# Reading a minibinder interface, one variant at a time

The target is a group-specific protein from Bacillaceae.

Target sequence: MKVYVGHQNVTNEGLHNLILNSEILKKHQFIFSENVTNEKECLKKCEVMIADVSYPTIPLGIEMGWADNYKIDIICVCVKGTAISSHLTRMSKEILIYTESVDLVEKLEWLFETQYNRNKKLRE

Starting minibinder: FSLQEILNNLNPEQRERYRAYKRAAREVFREFRRRHPRKRFNWSPEDGAFQQRLTDAQTAMLALMLESAATGSRTPADLRAEFRRLLDAAAQ

Predicted complex (target, then binder):
């Protein structure tokens, strides 16, 4: 599955490594917005967008608007204790609250295994 | 200690226990989602409150897995029972 990671104010390099070492998440293609030259066209080809709305930015809001228009599932993630915009969360399929990167990765693993499991498609 | 620091300090035997606990947690969460499917659209304040309780239960499950991996105090079956209890409480 292709997963778009939207623009973030705080990029955690530890998050990248945790994803690469996850037996579950490494099966999917995570595409980070900072590594893409044409975000709109890249996002259009993705199935899921992860949007960290802890400290939202204008680029993130634009990407979320594109994803919503393209009917791409948006997973909002937010650091515990930060304010959560109700407007942004209305566009999401899932809201994950996390304390640190390992907490976020564990919750993403659970979500992907229950909602976006490749074997789920084969069982249909 | 943060959850990351606890994870980083596990020795190989403790990490293997942690991996077994992660598999148990996935089984329980899958069962839970079959009983409590997510609402697709038109989230209410009640849906948001439920999501907050669920998120807190998942963090508690992670902390319990790491503590149990470090101490060796629980089996995967013990943890499955605790995870069901945490998730069921969140669903109320």

Every structure and binding outcome here is a computed prediction, not a measurement.

## Helix 3 and its neighbours

What happens when L62E puts an acid in place of a leucine on the binder's helix 3?

Result: Predicted binding is weaker, so the starting design remains the incumbent, the best design so far. L62 rests against target D103 and E106, whereas the variant cannot be placed reliably on the target. A glutamate would probably be repelled by those two acids.

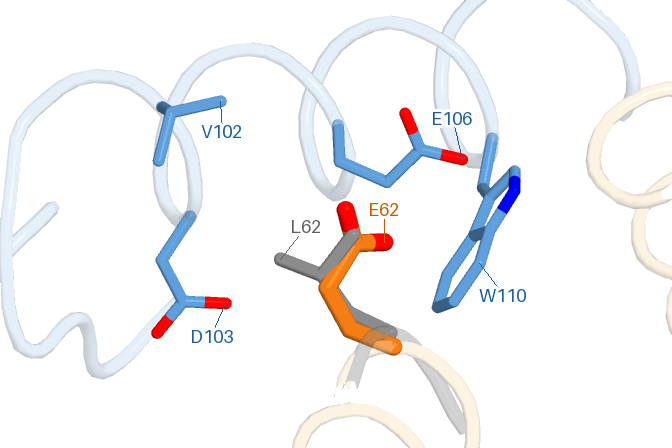
L62E, overlaid on the earlier pose near target V102, D103, E106 and W110, with the old side chain gray, the new one orange and target residues blue. Dashes in these pictures mark polar contacts in a single prediction; only those that persist from model to model count as bonds in the text.

How does helix 3 respond to a pair of aspartates, Q58D+M61D?

Result: The pair is expected to hurt and is dropped. Binder Q58 lies against target K107 and W110, and M61 also meets W110. The variant has no dependable binding pose. Short, charged side chains seem poor partners for a tryptophan ring, though either mutation could be responsible.

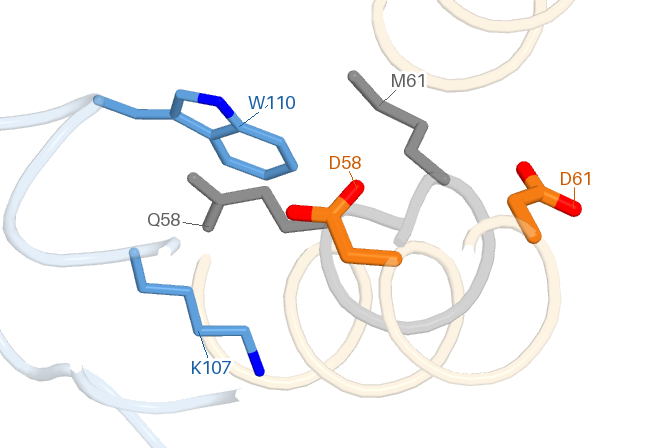
Q58D+M61D, overlaid on the earlier pose beside target K107 and W110.

What about Q4F+R33Q, which adds a ring to helix 1 and removes a charge from helix 2?

Result: This is a predicted loss, and the incumbent stays. Binder Q4 touches target V102 and makes a backbone hydrogen bond to E100, while binder R33 forms a salt bridge with target E94. The variant's placement is uncertain, so crowding by the ring and loss of the charge pair both remain possible causes.

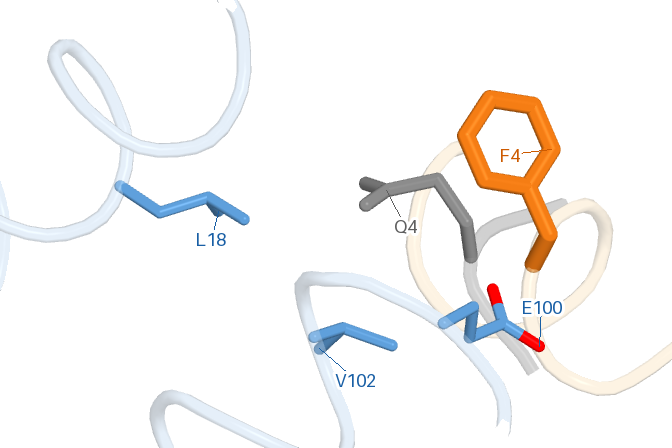
Q4F, overlaid on the earlier pose near target L18, E100 and V102.

R34E+T55G reverses a charge on helix 2 and removes a side chain from helix 3. Which way does the prediction move?

Result: The predicted gain is large, and both mutations enter the incumbent. Binder position 34 has no lasting target contact before or after. G55 gives up the threonine's contact with target I97 but keeps the backbone hydrogen bond to K107. Glycine may let the helix sit closer, and E34 may alter longer-range electrostatics, but their contributions cannot be separated.

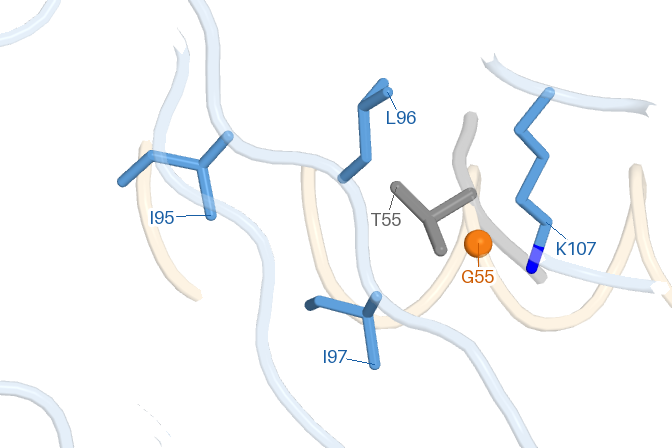
T55G beside target I95, L96, I97 and K107.

## Helix 2, the N-terminal end and the loop

Does it matter if K22R exchanges one positive side chain for another on helix 2?

Result: Predicted binding is much weaker, so lysine stays. Both residues form salt bridges with target E106 and E109, but arginine loses the close packing against E106, and binder R26 comes away from target W110. The broader guanidinium group may fit poorly here even though its charge suits the site.

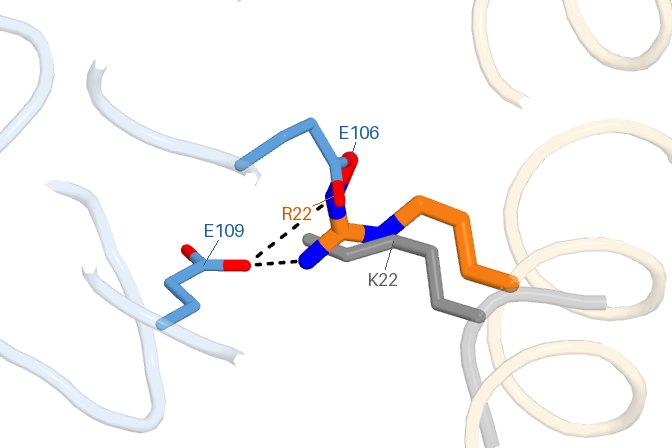
K22R with target E106 and E109.

What do two methionines, A25M+Q52M, do on helices 2 and 3?

Result: They are predicted to impair binding and are not kept. Binder A25 already touches target W110, and M25 reaches E106 as well. M52 settles against target I97, which Q52 only grazes. These added contacts do not explain the loss, a reminder that touching more of the target need not mean fitting it better.

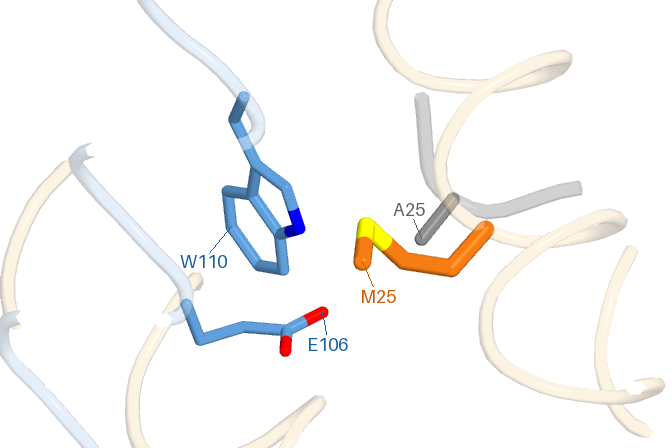
A25M next to target E106 and W110.

What follows when Q4A trims the glutamine on helix 1 to a methyl group?

Result: Predicted binding is about the same, and the incumbent keeps Q4. Alanine preserves the backbone hydrogen bond to target E100 while giving up contact with L18 and V102. Binder Y18 also loses a hydrogen bond to target E106. The lost interactions appear dispensable in this setting.

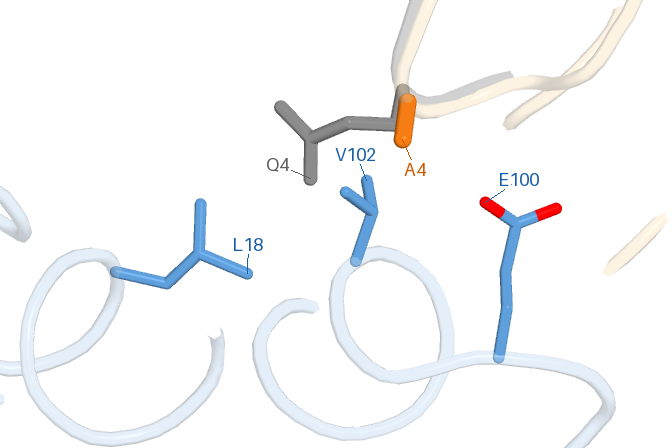
Q4A near target L18, E100 and V102.

How does R40G fare, in the loop between helices 2 and 3?

Result: It is predicted to improve binding and joins the incumbent. R40 has no persistent partner, whereas G40 forms a hydrogen bond with target K93, backbone to backbone. Binder R38 gains a salt bridge to target D73 and a hydrogen bond to Y116, and binder W43 bonds to the backbone of target S92. The bond from binder Y18 to target E106 is lost. Glycine's flexibility plausibly lets the whole loop settle onto the target.

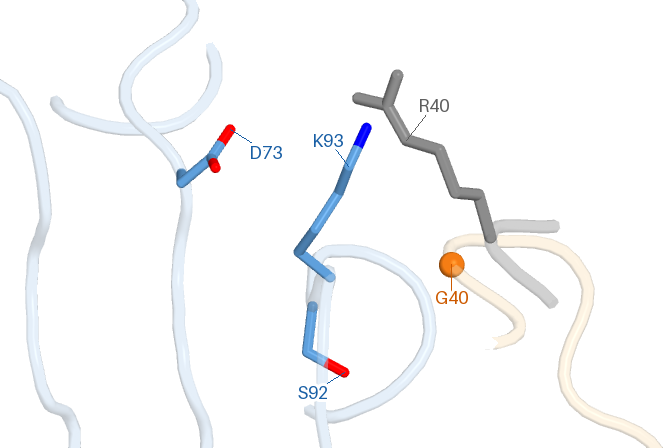
R40G with target D73, S92 and K93.

Back on helix 1, what is the effect of a hydrophobic side chain, Q4L?

Result: The predicted loss is large, and Q4 stays. The backbone bond to target E100 survives, but contact with V102 disappears, and binder R38 loses its links to target D73 and Y116. Alanine also gave up V102 at no evident cost, so that contact is an unlikely explanation. Leucine may instead disturb how the binder sits, with effects reaching the loop.

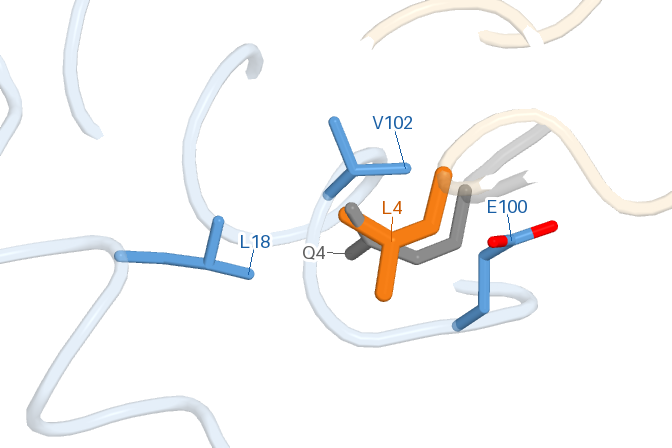
Q4L near target L18, E100 and V102.

## The face of helices 2 and 3

K22N+L62F puts a neutral amide on helix 2 and an aromatic ring on helix 3. What comes of it?

Result: The combination is expected to hurt badly and is discarded. N22 lacks the lysine's salt bridges to target E106 and E109. F62 touches only target V102, where leucine also reaches D103 and E106. The binder shifts, and its L3 and Q4 lose their hold on target E100. Lost charge pairing, added bulk or both could drive the move.

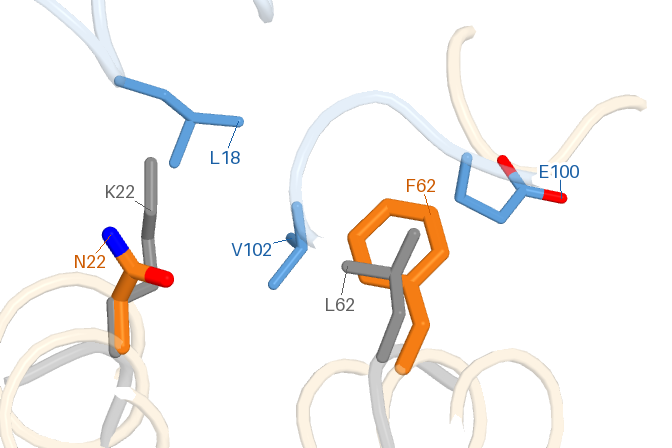
K22N+L62F, with the old binder overlaid on the new pose near target L18, E100 and V102.

What if S2R+G55F enlarges one residue near the N-terminus and another on helix 3?

Result: Predicted binding is far weaker, leaving the incumbent in place. Binder position 2 only brushes target E100 either way. F55 keeps the backbone bond to target K107 and presses against I95, L96, I97 and K107. Meanwhile binder R26 loses target W110, and binder F29 and R30 lose target T114. The ring may wedge helix 2 away, although a role for S2R is not excluded.

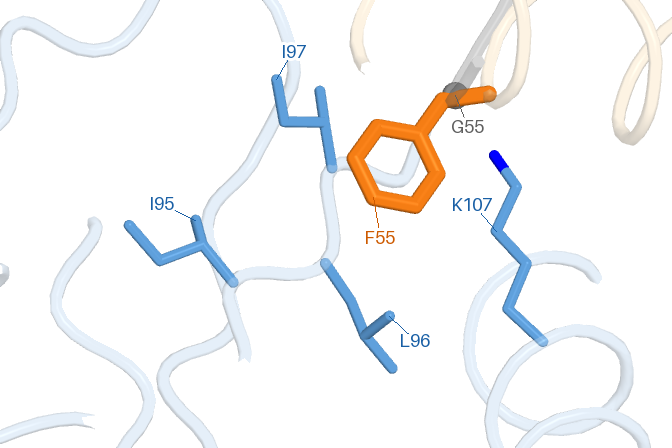
G55F among target I95, L96, I97 and K107.

And what does tryptophan do at that helix 3 position, as the single mutation G55W?

Result: It brings a large predicted loss, so glycine stays. G55 contacts target K107 through its backbone, while the tryptophan variant yields no trustworthy pose. Taken with the threonine and phenylalanine designs, this suggests that there is little room for a side chain here.

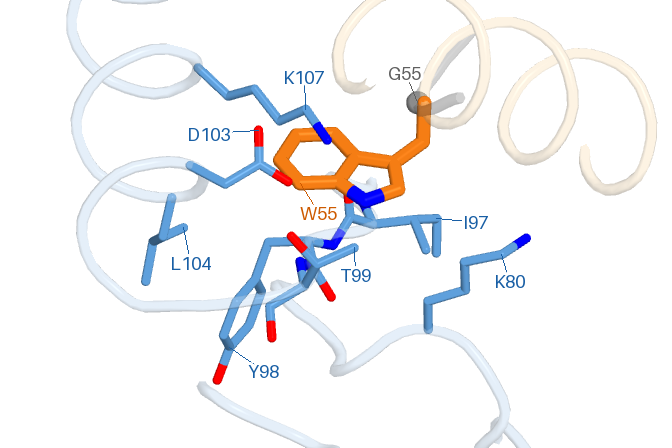
G55W, overlaid on the earlier pose among target residues including K80, I97, D103 and K107.

On helix 2, how does R33L, a swap of charge for hydrophobicity, compare?

Result: It is predicted to impair binding severely and is set aside. Leucine touches target T114 but cannot replace the arginine's salt bridge to E94. Binder R30 also loses target T114, and binder R38 loses its bridge to target D73 and its packing against E94. R33 may help position this end of the interface, which would also fit the Q4F+R33Q outcome.

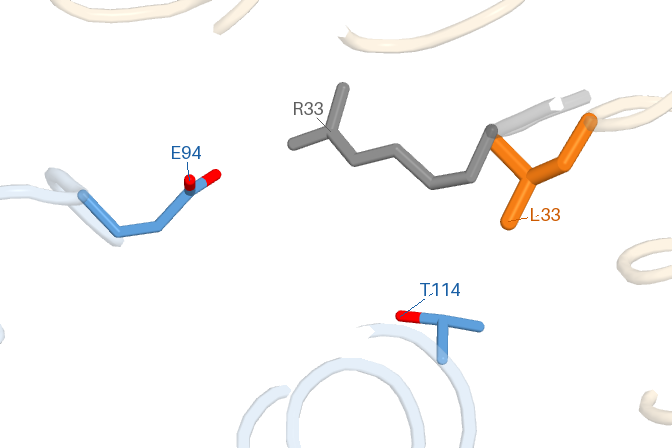
R33L with target E94 and T114.

What changes when Q51A shortens a glutamine on helix 3?

Result: The prediction is essentially unchanged, and Q51 is retained. In the incumbent it merely skims target E94, I95 and I97, and alanine still skims the two isoleucines. Binder R38 loses its salt bridge to target D73 here too, so that bridge alone is unlikely to explain the losses with Q4L and R33L.

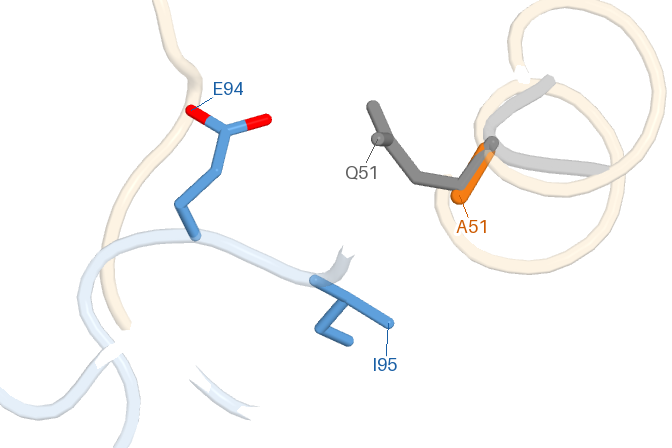
Q51A beside target E94 and I95.

## The loop and the patch around target W110

In the binder's loop, what does the smaller aromatic ring of W43F do?

Result: It is expected neither to help nor to hurt appreciably, and W43 stays. Tryptophan hydrogen-bonds to target S92, including its backbone, and lies against E94 and I95. Phenylalanine keeps only I95, and binder F41 loses contact with target M91 and S92. A hydrophobic ring against I95 may be enough in this version of the loop.

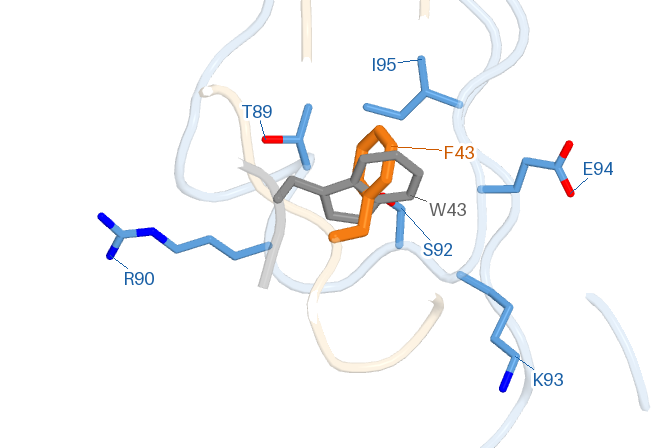
W43F near target T89, R90, S92, K93, E94 and I95.

What happens when F41G removes a nearby loop ring altogether?

Result: Predicted binding is stronger, and F41G is carried forward. F41 lies against target M91, S92 and K93, while glycine only grazes the last two. Binder W43, however, gains contact with target K93 and a hydrogen bond to the backbone of T89. A more flexible loop may seat the tryptophan better, outweighing the contacts lost between binder Q4 and target V102 and between binder R30 and target T114.

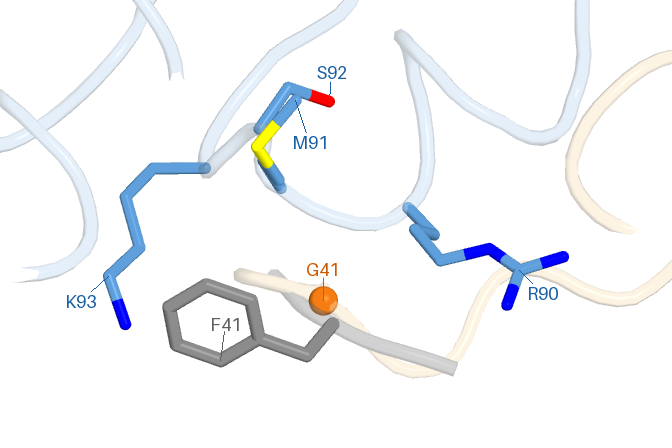
F41G beside target R90, M91, S92 and K93.

R26I+R38Y replaces two arginines, on helix 2 and in the loop. Where does that leave the design?

Result: Predicted binding stays about level, and the incumbent is unchanged. I26 keeps target W110 and E113 but loses I24. Y38 retains target E94 and Q115, trading the links to D73 and Y116 for packing against L111 and T114 and a hydrogen bond to T114. Elsewhere, binder Y18 regains its bond to target E106 and binder W43 loses its bond to target T89, among other adjustments. The gains and losses may simply cancel.

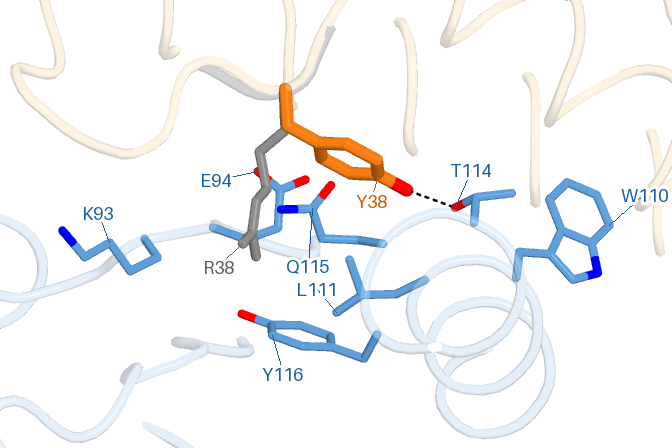
R38Y among target residues including E94, L111, T114, Q115 and Y116.

With glycines now at positions 40 and 41, how does the loop take W43H?

Result: The mutation is a predicted loss, so tryptophan remains. Histidine keeps the hydrogen bonds to target S92 and the contact with I95, but loses T89, K93 and E94. Phenylalanine was tolerated without the S92 bonds, so hydrophobic ring surface may matter more than hydrogen bonding, though that comparison used the earlier loop.

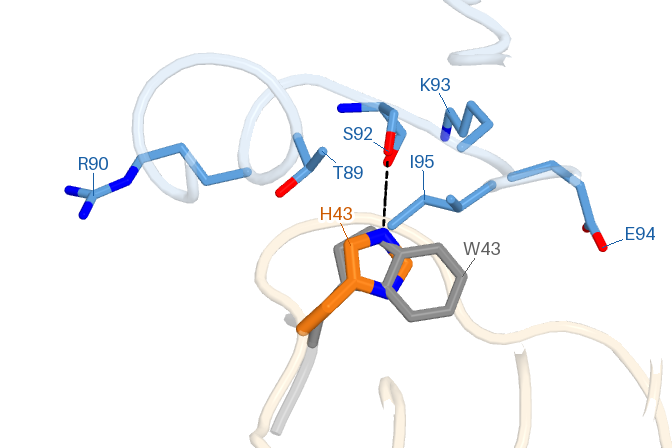
W43H near target T89, R90, S92, K93, E94 and I95.

What does Q58L do by replacing a polar side chain on helix 3 with a nonpolar one?

Result: It is expected to hurt greatly and is not adopted. Q58 sits against target K107 and W110, and with leucine no reliable complex emerges. The site may need glutamine's reach or its polar tip, which would fit the Q58D+M61D loss, but the contacts do not settle why.

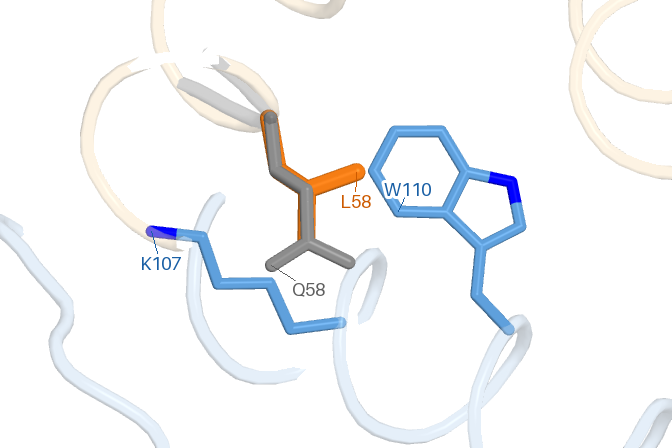
Q58L, overlaid on the earlier pose beside target K107 and W110.

## The whole interface

The best design overall carries R34E+R40G+F41G+T55G, and its predicted binding is far stronger than that of the start, with a confidently modelled interface.

Final minibinder: FSLQEILNNLNPEQRERYRAYKRAAREVFREFRERHPRKGGNWSPEDGAFQQRLGDAQTAMLALMLESAATGSRTPADLRAEFRRLLDAAAQ

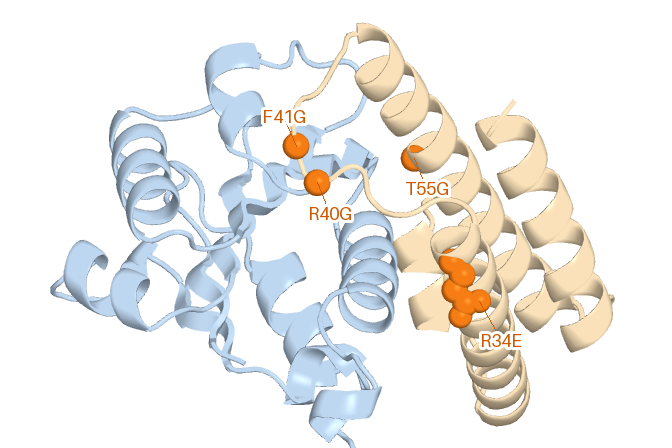
The final complex, with the target pale blue, the binder pale orange and the positions that differ from the start shown as orange spheres.

The predictions favor a binder that surrounds target W110, here with A25, R26, F29, Q58, M61 and F83. Around that patch, they favor charges that complement the target: lysine at binder position 22 for target E106 and E109, and arginine at 33 for target E94. On helix 3 they favor glutamine at 58, leucine at 62 and glycine at 55, where the backbone meets target K107. Binder D56 pairs with target K80, and binder T59 bonds to target D103 and K107, though neither position was varied.

In the loop, the predictions favor glycines at 40 and 41 and a large hydrophobic ring at 43 against target I95. Binder positions 4 and 51 each tolerate alanine, and 26 and 38 accept isoleucine and tyrosine together.

The changes to avoid are bulk at binder position 55, an acid at 62, arginine at 22, histidine at 43, leucine at 4, 33 or 58, and paired aspartates facing target W110. In these models, the target appears to reward a close backbone fit and well-placed charges more than added hydrophobic bulk.